An arginine on an exposed loop is the most distinctive residue of this site, which lies on a methyltransferase from Endozoicomonas (the sequence may be a single domain of it). The binder was an antibody Fv, numbered sequentially along each chain. All structures and outcomes here came from prediction rather than measurement, so real binding may differ.

Target sequence: MAIIDILPSNLSGNVMELGCGWGHLIPMLREKYPDNKIEFWERSPIPATFTRVVYGIDVKRKDFFDANYSNAELIICYLFPDGMKRIETDIIPQLPKGCWVLTHTFSLSGRKPVQVIKADDLYKTPVYLYQIL

Starting design: VH: EVQLQESGPSLVKPSQTLSLTCSVTGDSVDSDDWSWIRKFPGNKLEYMGYILYTGSTDYHPSLKSRISITRDTSKNQHYLQLSSVTTEDTATYYCANTRGEYWGEGTLVTVSA VL: DIVLTQSPATLSVTPGDSVSLSCRASQSVNKNLHWYQQKSHESPRLLIKYVSILESGIPSRFSGSGSGTDFTLSINSVETEDFGMYFCQQRFDGQRTFGGGTKLEIK

Predicted starting complex, target first:
């Protein structure tokens, strides 16, 4: 099952990818959400520069813990376990009710996902979908 | 347990560069994000800037032309350099992680002729 | 810059009183507002993050509320160890600023 299949439809708010890396999800997100504002955040300078040049987009390199989440409807995260703990303590409290959170590889320990799938890749990587209540 | 300790000169002459070291124990300097904050006489706090674990930095706009925050992972330290100091830079300087969970004890730096 | 205005500048109370300290932002900071305590000769200590979440080890007599531009730190039944300076900090949208502080002192 592809990640695009579990992402919510008909969003009116902002989509934010935290840790976009080399930009693997950018084409899919642009196709799924053609009318939404999509923000791409990557703190590592080399992957961020690559992604900006290759995809012709603004990649925000600042600390995304300080980003404006007031209009967020979908957050997509791909971070190591220590980064996931920081998401739970420092980002989740900032998210509006009803905001969707998708995590790649690592789950949120304090929450039960709405859906879990295995990505169509070599490792069958788990993907977790949550909604802020 | 994570501990932070500032070190450096307590007296600096105007126009010189202020150089401070933050020594980190109980965690690796490349596993967190680090910041410098200063407290002026009169209890005003100013956030000076930070260095992320990736090496990326961001600085207060008023300091951007004369501040540098760096790190040395082999010594488990991060550093503040503030060039062209004036008496208005007299303050207690603190290092901390960016989330404010861990703070050093602070070091008073006086800028005086 | 986002300016944080704390009031009152000084609050004189007797142990056992309950108090509220105000922090007002010049523009919305959403929920990215934090509170610190600094006692004499000590470093700042994080009390509350993201408006209302108590940092580990902080007594339950501390609480926070607000959103957007108006925030409150409350101390229910002040104890003698609570006297000192209190600062709010915002971290919204890549900026980080502190309020001017409120001094909590014994009456």
């Amino acid at each position: 099952m592809a990640i695009i299949d579990i992402l919510p439809s008909n969003l009116s708010g902002n989509v934010m990818e935290l840790g976009c890396g080399w930009g693997h999800l950018i084409p899919m997100l642009r196709e799924k959400y053609p009318d939404n504002k999509i923000e791409f955040w990557e703190r590592s300078p080399i992957p961020a520069t690559f992604t900006r040049v290759v995809y012709g987009i603004d990649v925000k390199r600042k600390d995304f813990f300080d980003a404006n989440y007031s209009n967020a409807e979908l957050i997509i995260c791909y971070l190591f376990p220590d980064g996931m703990k920081r998401i739970e303590t420092d980002i989740i409290p900032q998210l509006p009710k009803g905001c969707w959170v998708l995590t790649h590889t690592f789950s949120l320990s304090g929450r039960k996902p709405v859906q879990v799938i295995k990505a169509d890749d070599l490792y069958k990587t788990p993907v977790y979908l949550y909604q802020i209540l | 347990e994570v501990q932070l300790q500032e070190s450096g000169p307590s007296l600096v002459k105007p126009s010189q560069t202020l150089s401070l070291t933050c020594s980190v124990t109980g965690d690796s300097v490349d596993s967190d994000d680090w910041s410098w904050i200063r407290k002026f006489p009169g209890n005003k706090l100013e956030y000076m800037g930070y260095i992320l674990y990736t090496g990326s930095t961001d600085y207060h706009p008023s300091l951007k032309s004369r501040i540098s925050i760096t790190r040395d992972t082999s010594k488990n330290q991060h550093y503040l350099q503030l060039s062209s100091v004036t008496t208005e830079d007299t303050a207690t300087y603190y290092c901390a992680n960016t989330r404010g969970e861990y703070w050093g004890e602070g070091t008073l730096v006086t800028v005086s002729a | 810059d986002i300016v944080l205005t704390q009031s009152p500048a000084t609050l004189s109370v007797t142990p056992g009183d309950s108090v509220s300290l105000s922090c007002r932002a010049s523009q919305s900071v959403n929920k990215n507002l934090h509170w610190y305590q600094q006692k004499s000769h000590e470093s700042p200590r994080l009390l509350i993050k993201y408006v209302s979440i108590l940092e580990s080890g902080i007594p339950s007599r501390f609480s926070g509320s607000g959103s957007g531009t108006d925030f409150t730190l409350s101390i229910n039944s002040v104890e003698t160890e609570d006297f000192g300076m209190y600062f709010c900090q915002q971290r919204f949208d890549g900026q980080r600023t502190f309020g001017g502080g409120t001094k909590l002192e014994i009456k």

In the starting model, the heavy chain faced target R43, K62, D63 and R86. The light chain reached the target loop around D66 and N68 and the helical residues D90, P93 and Q94. Each variant was built on the best design so far, the incumbent, and compared with it.

## Variant 1: light-chain K49M

The light-chain K49M variant was predicted to bind more tightly than the starting design. This framework lysine had formed a salt bridge with target D90, which the methionine only grazed. Elsewhere, heavy-chain R99 came to rest against D90, and light-chain N32 gained a hydrogen bond to target Q94.

Giving up a salt bridge can pay, because burying charges costs them their water. Here the benefit may have come from neighbours settling into new contacts. K49M was carried forward.

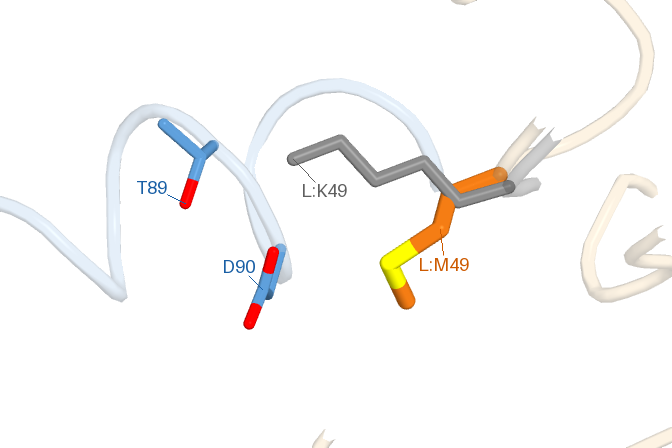
Light-chain K49M near target T89 and D90, with the old side chain in gray, the new one in orange and target residues in blue. Throughout, dashed lines are the polar contacts of just the one model drawn; only those that persist from model to model count as bonds in the text.

## Variant 2: heavy-chain D58N

The model said heavy-chain D58N greatly weakened the interface. In CDR-H2, D58 had lain against target K62 and formed a salt bridge with it. Asparagine has nearly the same shape but no charge, so the lost attraction was a likely cause. The variant could not be placed reliably on the target, however, and the incumbent stayed.

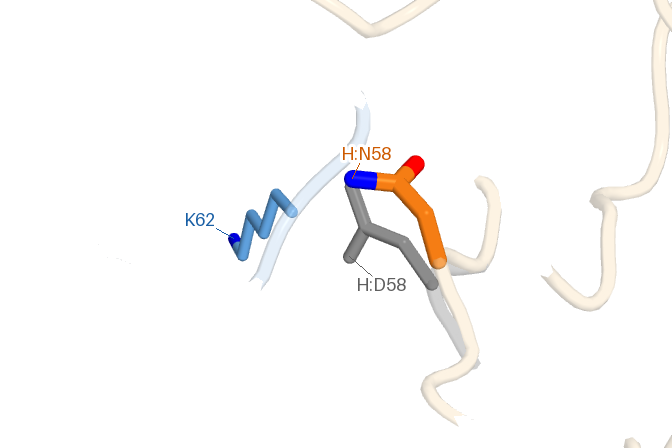
Heavy-chain D58N beside target K62, with the variant laid onto the earlier design's pose.

## Variant 3: heavy-chain Y50L and T54R

After heavy-chain Y50L and T54R, the modelled interface was plausibly far less stable. Both positions lie in CDR-H2. Y50 had pressed against target D63 and hydrogen-bonded to its backbone, while T54 had touched target R43 and S44 and hydrogen-bonded to the R43 backbone.

No dependable pose emerged. Leucine lacks the tyrosine's hydroxyl, and arginine would bring a long positive side chain next to R43. Either could have been responsible, and neither was kept.

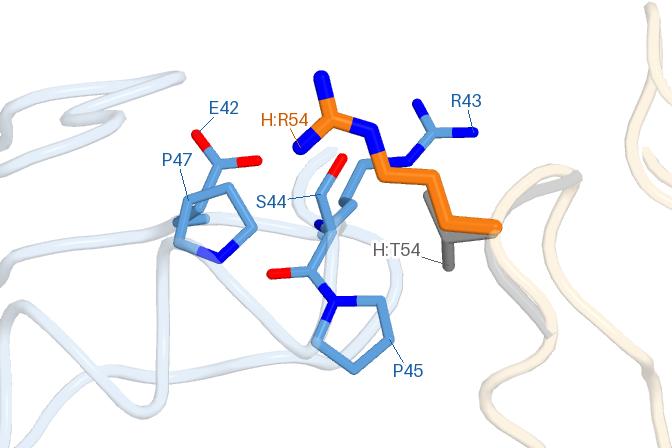
Heavy-chain T54R, laid onto the earlier design's pose, with target E42, R43, S44, P45 and P47.

## Variant 4: heavy-chain Y53D

What heavy-chain Y53D did to predicted binding was improve it greatly. The CDR-H2 tyrosine had simply leaned on target R43, whereas the aspartate formed a salt bridge with it.

R43 already paired with heavy-chain D33, but an arginine's guanidinium group has enough hydrogen-bond donors to serve more than one carboxylate. A matching charge apparently suited this spot better than an aromatic surface. The variant, now carrying K49M and Y53D, became the incumbent.

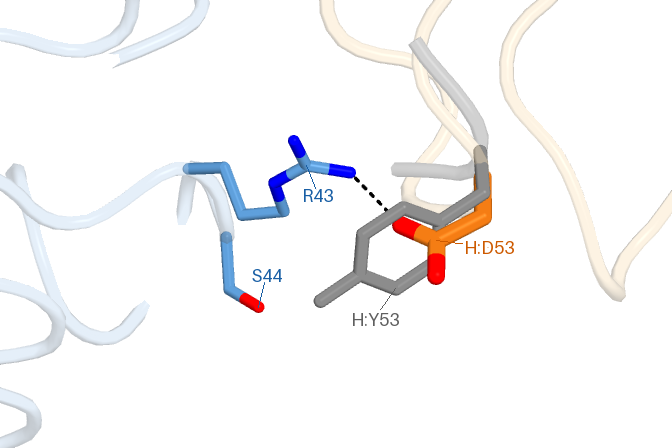
Heavy-chain Y53D beside target R43 and S44.

## Variant 5: heavy-chain D33R and light-chain D93T

Set against the incumbent, the variant with heavy-chain D33R and light-chain D93T was far inferior in predicted binding. D33, in CDR-H1, had formed a salt bridge with target R43, though it also sat near the like charge of target D63. D93, in CDR-L3, had touched target N68 and made a backbone-to-backbone hydrogen bond with target D66.

The model found no convincing placement. Reversing the charge beside R43 seemed the likelier culprit, since a backbone bond can survive a new side chain, but the changes were not tested separately. Both were dropped.

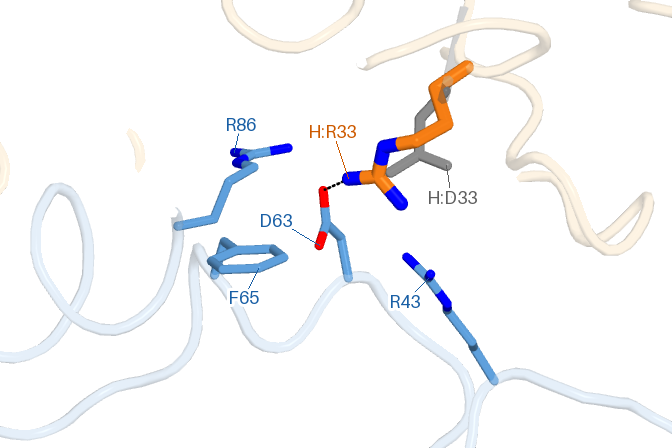
Heavy-chain D33R with target R43, D63, F65 and R86.

## Variant 6: heavy-chain Y50D

The heavy-chain Y50D variant was expected to bind far less tightly than the incumbent. The tyrosine's packing and hydrogen bond at target D63 disappeared, and the aspartate made no consistent target contact. The losses spread: heavy-chain T54 left target S44, heavy-chain S56 lost its hydrogen bond to the R43 backbone, and light-chain R96 lost its salt bridge with D63.

Aspartate was probably too short, as well as unfavourably charged for approaching D63. The wider damage suggested that the tyrosine helped hold its neighbours in position, and it was retained.

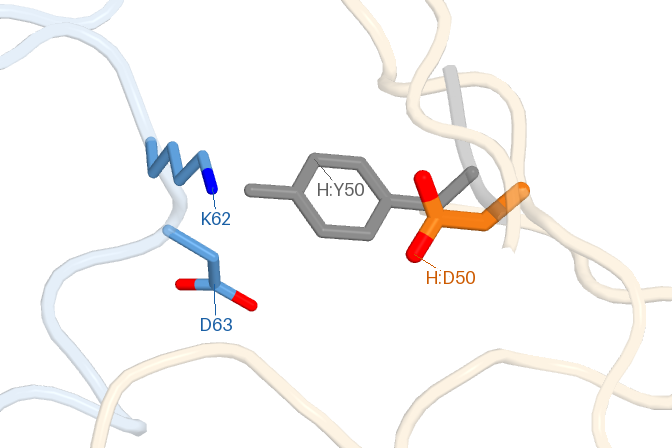
Heavy-chain Y50D near target K62 and D63.

## Variant 7: light-chain N32L

According to the model, light-chain N32L weakened the interface severely. The CDR-L1 asparagine had hydrogen-bonded to target Q94, while leucine only brushed target F65, D66, A67 and Q94.

Light-chain N30 traded its hydrogen bond to the Q94 backbone for one to target S70, and light-chain R91 moved against D66. Light-chain Y50 and D93 lost contact with target P93 and N68, respectively. A larger, nonpolar side chain may have fitted poorly here and shifted the surrounding loops. The change was rejected.

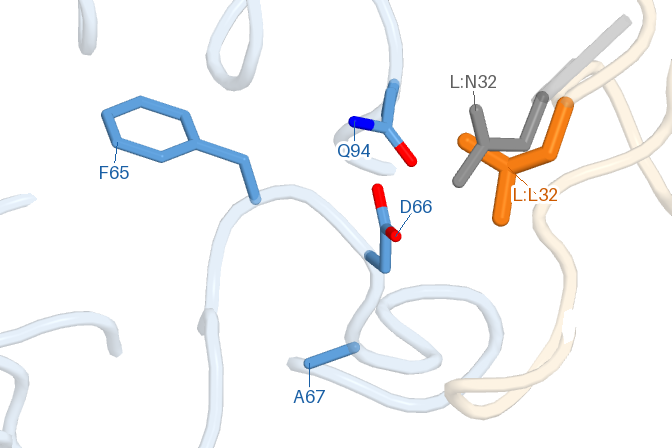
Light-chain N32L among target F65, D66, A67 and Q94.

## Variant 8: heavy-chain Y50N and light-chain D93I

With heavy-chain Y50N and light-chain D93I, the predicted interface was plausibly much less stable, and no trustworthy pose was obtained. Asparagine can hydrogen-bond, but it probably lacked the tyrosine's reach to the target D63 backbone. Isoleucine put a branched, nonpolar group where D93 had met target D66 and N68.

Every variant replacing heavy-chain Y50 had fared badly, so this result said little about D93 itself. The incumbent stood.

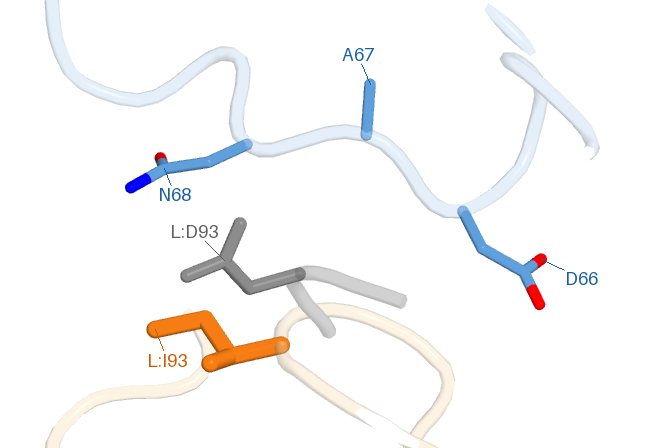
Light-chain D93I, laid onto the earlier design's pose, near target D66, A67 and N68.

## Variant 9: light-chain Y50L

Light-chain Y50L did essentially nothing to predicted binding. This CDR-L2 tyrosine had covered target D90, P93 and Q94 and hydrogen-bonded to the D90 backbone. Leucine kept only the packing against D90 and P93. Light-chain K31 picked up contact with Q94, while light-chain N32 lost its hydrogen bond to that residue.

Nonpolar bulk against the helix therefore seemed sufficient, and neither hydrogen bond looked essential. With no gain, the change was not adopted.

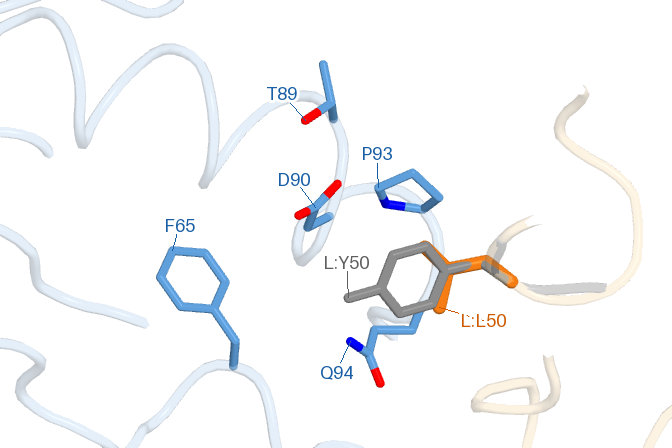
Light-chain Y50L with target F65, T89, D90, P93 and Q94.

## Variant 10: light-chain Y50D and G94A

Compared with the incumbent, light-chain Y50D with light-chain G94A gave far inferior predicted binding, and its position on the target was uncertain. Aspartate would strip away the tyrosine's packing surface and set a negative charge beside target D90.

G94, in CDR-L3, had made a backbone-to-backbone hydrogen bond with target D66. Glycine permits backbone angles that alanine disfavours, so that change could also have hurt. Their effects could not be separated, and neither was kept.

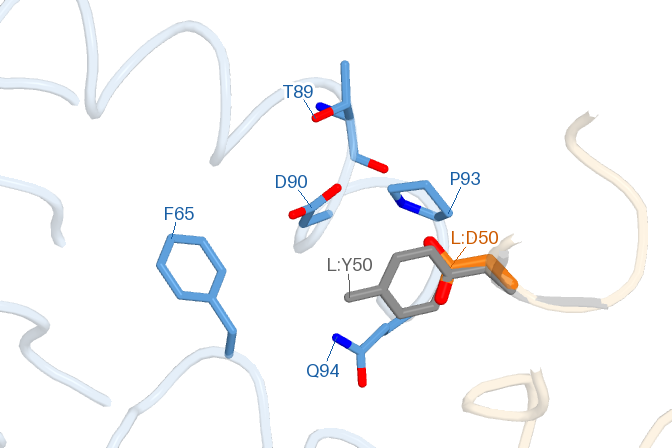
Light-chain Y50D, laid onto the earlier design's pose, with target F65, T89, D90, P93 and Q94.

## Variant 11: light-chain K31Y and N32T

The variant with light-chain K31Y and N32T was expected to bind about as well as the incumbent. In CDR-L1, K31 had hardly reached target P93, and N32 had hydrogen-bonded to target Q94. Both new side chains packed against Q94 instead.

Added packing may have offset the missing bond. The contrast with N32L suggested that a small polar side chain mattered more at position 32 than that particular bond did. The incumbent was unchanged.

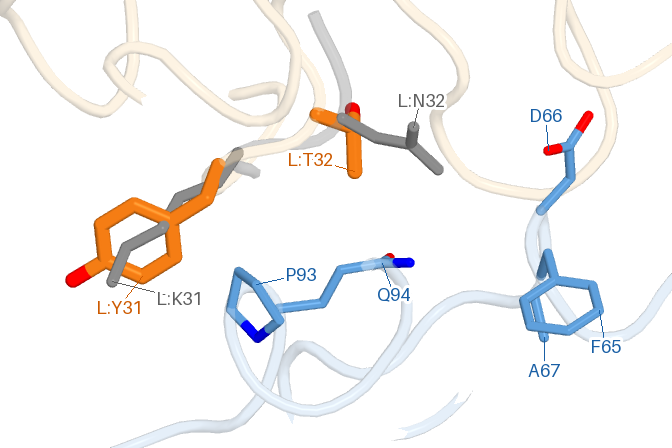
Light-chain K31Y and N32T with target F65, D66, A67, P93 and Q94.

## Variant 12: light-chain R91L

The model indicated that light-chain R91L weakened the interface sharply, leaving no reliable pose. This CDR-L3 arginine had made only glancing contact with target D66, so direct contacts did not explain the result. It may have supported the loop or offered longer-range attraction to the acidic D66. R91 was retained.

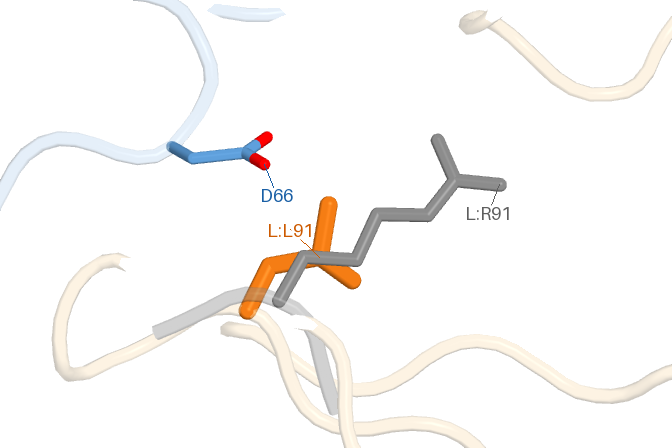
Light-chain R91L near target D66, with the variant laid onto the earlier design's pose.

## Variant 13: heavy-chain D58N

Heavy-chain D58N, now made alongside Y53D, plausibly left the modelled interface less stable. This time a pose was available: asparagine still lay against target K62, but a hydrogen bond replaced the salt bridge.

The penalty was milder than in variant 2, perhaps because Y53D helped secure the loop. Both results pointed to K62 preferring a charged partner, and D58 stayed.

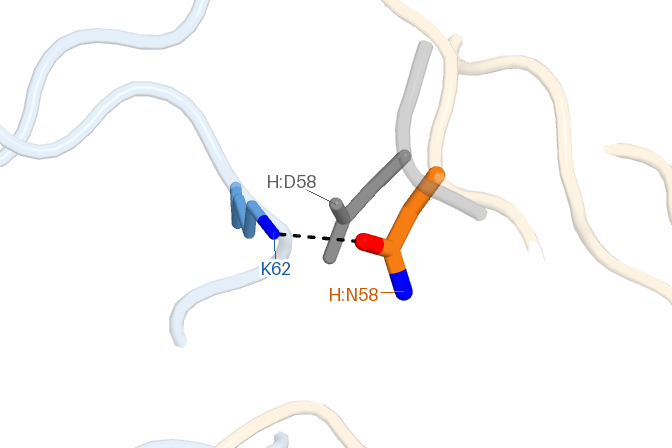
Heavy-chain D58N beside target K62.

## Variant 14: light-chain F92S

The predicted effect of light-chain F92S was to reduce binding. The CDR-L3 phenylalanine had rested on target N68, whereas serine lost that contact and only skimmed target D66. Light-chain N30 gained contact with target S70, and light-chain N32 lost its hydrogen bond to Q94.

Even a polar side chain like N68 offers a flat face for a ring to cover, and serine was presumably too small to do so. The change was discarded.

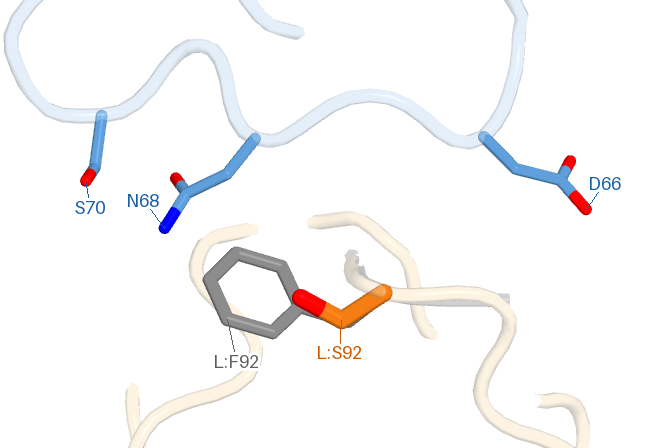
Light-chain F92S near target D66, N68 and S70.

## Variant 15: heavy-chain S56Y and light-chain N32T

Set against the incumbent, heavy-chain S56Y with light-chain N32T proved superior in predicted binding. In CDR-H2, S56 had hydrogen-bonded to the target R43 backbone. The tyrosine instead lay against target R61 and K62, whose long side chains suit an aromatic ring, and heavy-chain L52 gained contact with target D63. T32 again replaced a hydrogen bond to target Q94 with packing.

N32T had also appeared in a neutral variant, which hinted that S56Y supplied the gain, but neither was tested alone. Both were carried forward.

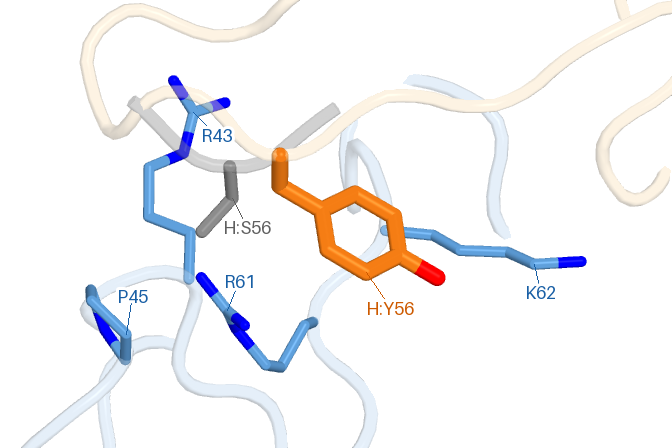
Heavy-chain S56Y with target R43, P45, R61 and K62.

## What this target wants

Variant 15 was the best design overall, combining heavy-chain Y53D and S56Y with light-chain N32T and K49M. Its interface was confidently modelled, and its predicted binding was far better than that of the starting design.

Final design: VH: EVQLQESGPSLVKPSQTLSLTCSVTGDSVDSDDWSWIRKFPGNKLEYMGYILDTGYTDYHPSLKSRISITRDTSKNQHYLQLSSVTTEDTATYYCANTRGEYWGEGTLVTVSA VL: DIVLTQSPATLSVTPGDSVSLSCRASQSVNKTLHWYQQKSHESPRLLIMYVSILESGIPSRFSGSGSGTDFTLSINSVETEDFGMYFCQQRFDGQRTFGGGTKLEIK

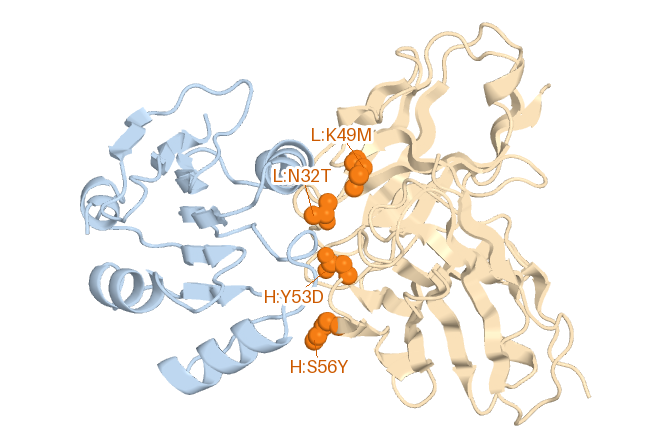
The final complex, with the target in pale blue, the binder in pale orange and side chains that differ from the start as orange spheres.

On the heavy chain, the predictions favoured acidic partners for the target's basic loop residues: D33 and D53 for R43, and D58 for K62. They also favoured Y50 reaching the target D63 backbone and, less certainly, Y56 against target R61 and K62.

On the light chain, they favoured keeping R91 and having the F92 ring on target N68. Every incumbent also retained R96, which paired with target D63 and D66. Along the target helix, the preferences were methionine over lysine at light-chain 49, tyrosine or leucine at 50, and a small polar residue at 32. Heavy-chain R99 supplied the salt bridge to target D90 in the final model.

The predictions argued against shortening heavy-chain Y50, neutralising heavy-chain D58, shrinking light-chain F92, or putting leucine at light-chain 32 or 91. Positive charge near target R43 and negative charge near target D90 also looked unfavourable, although that evidence came only from paired changes.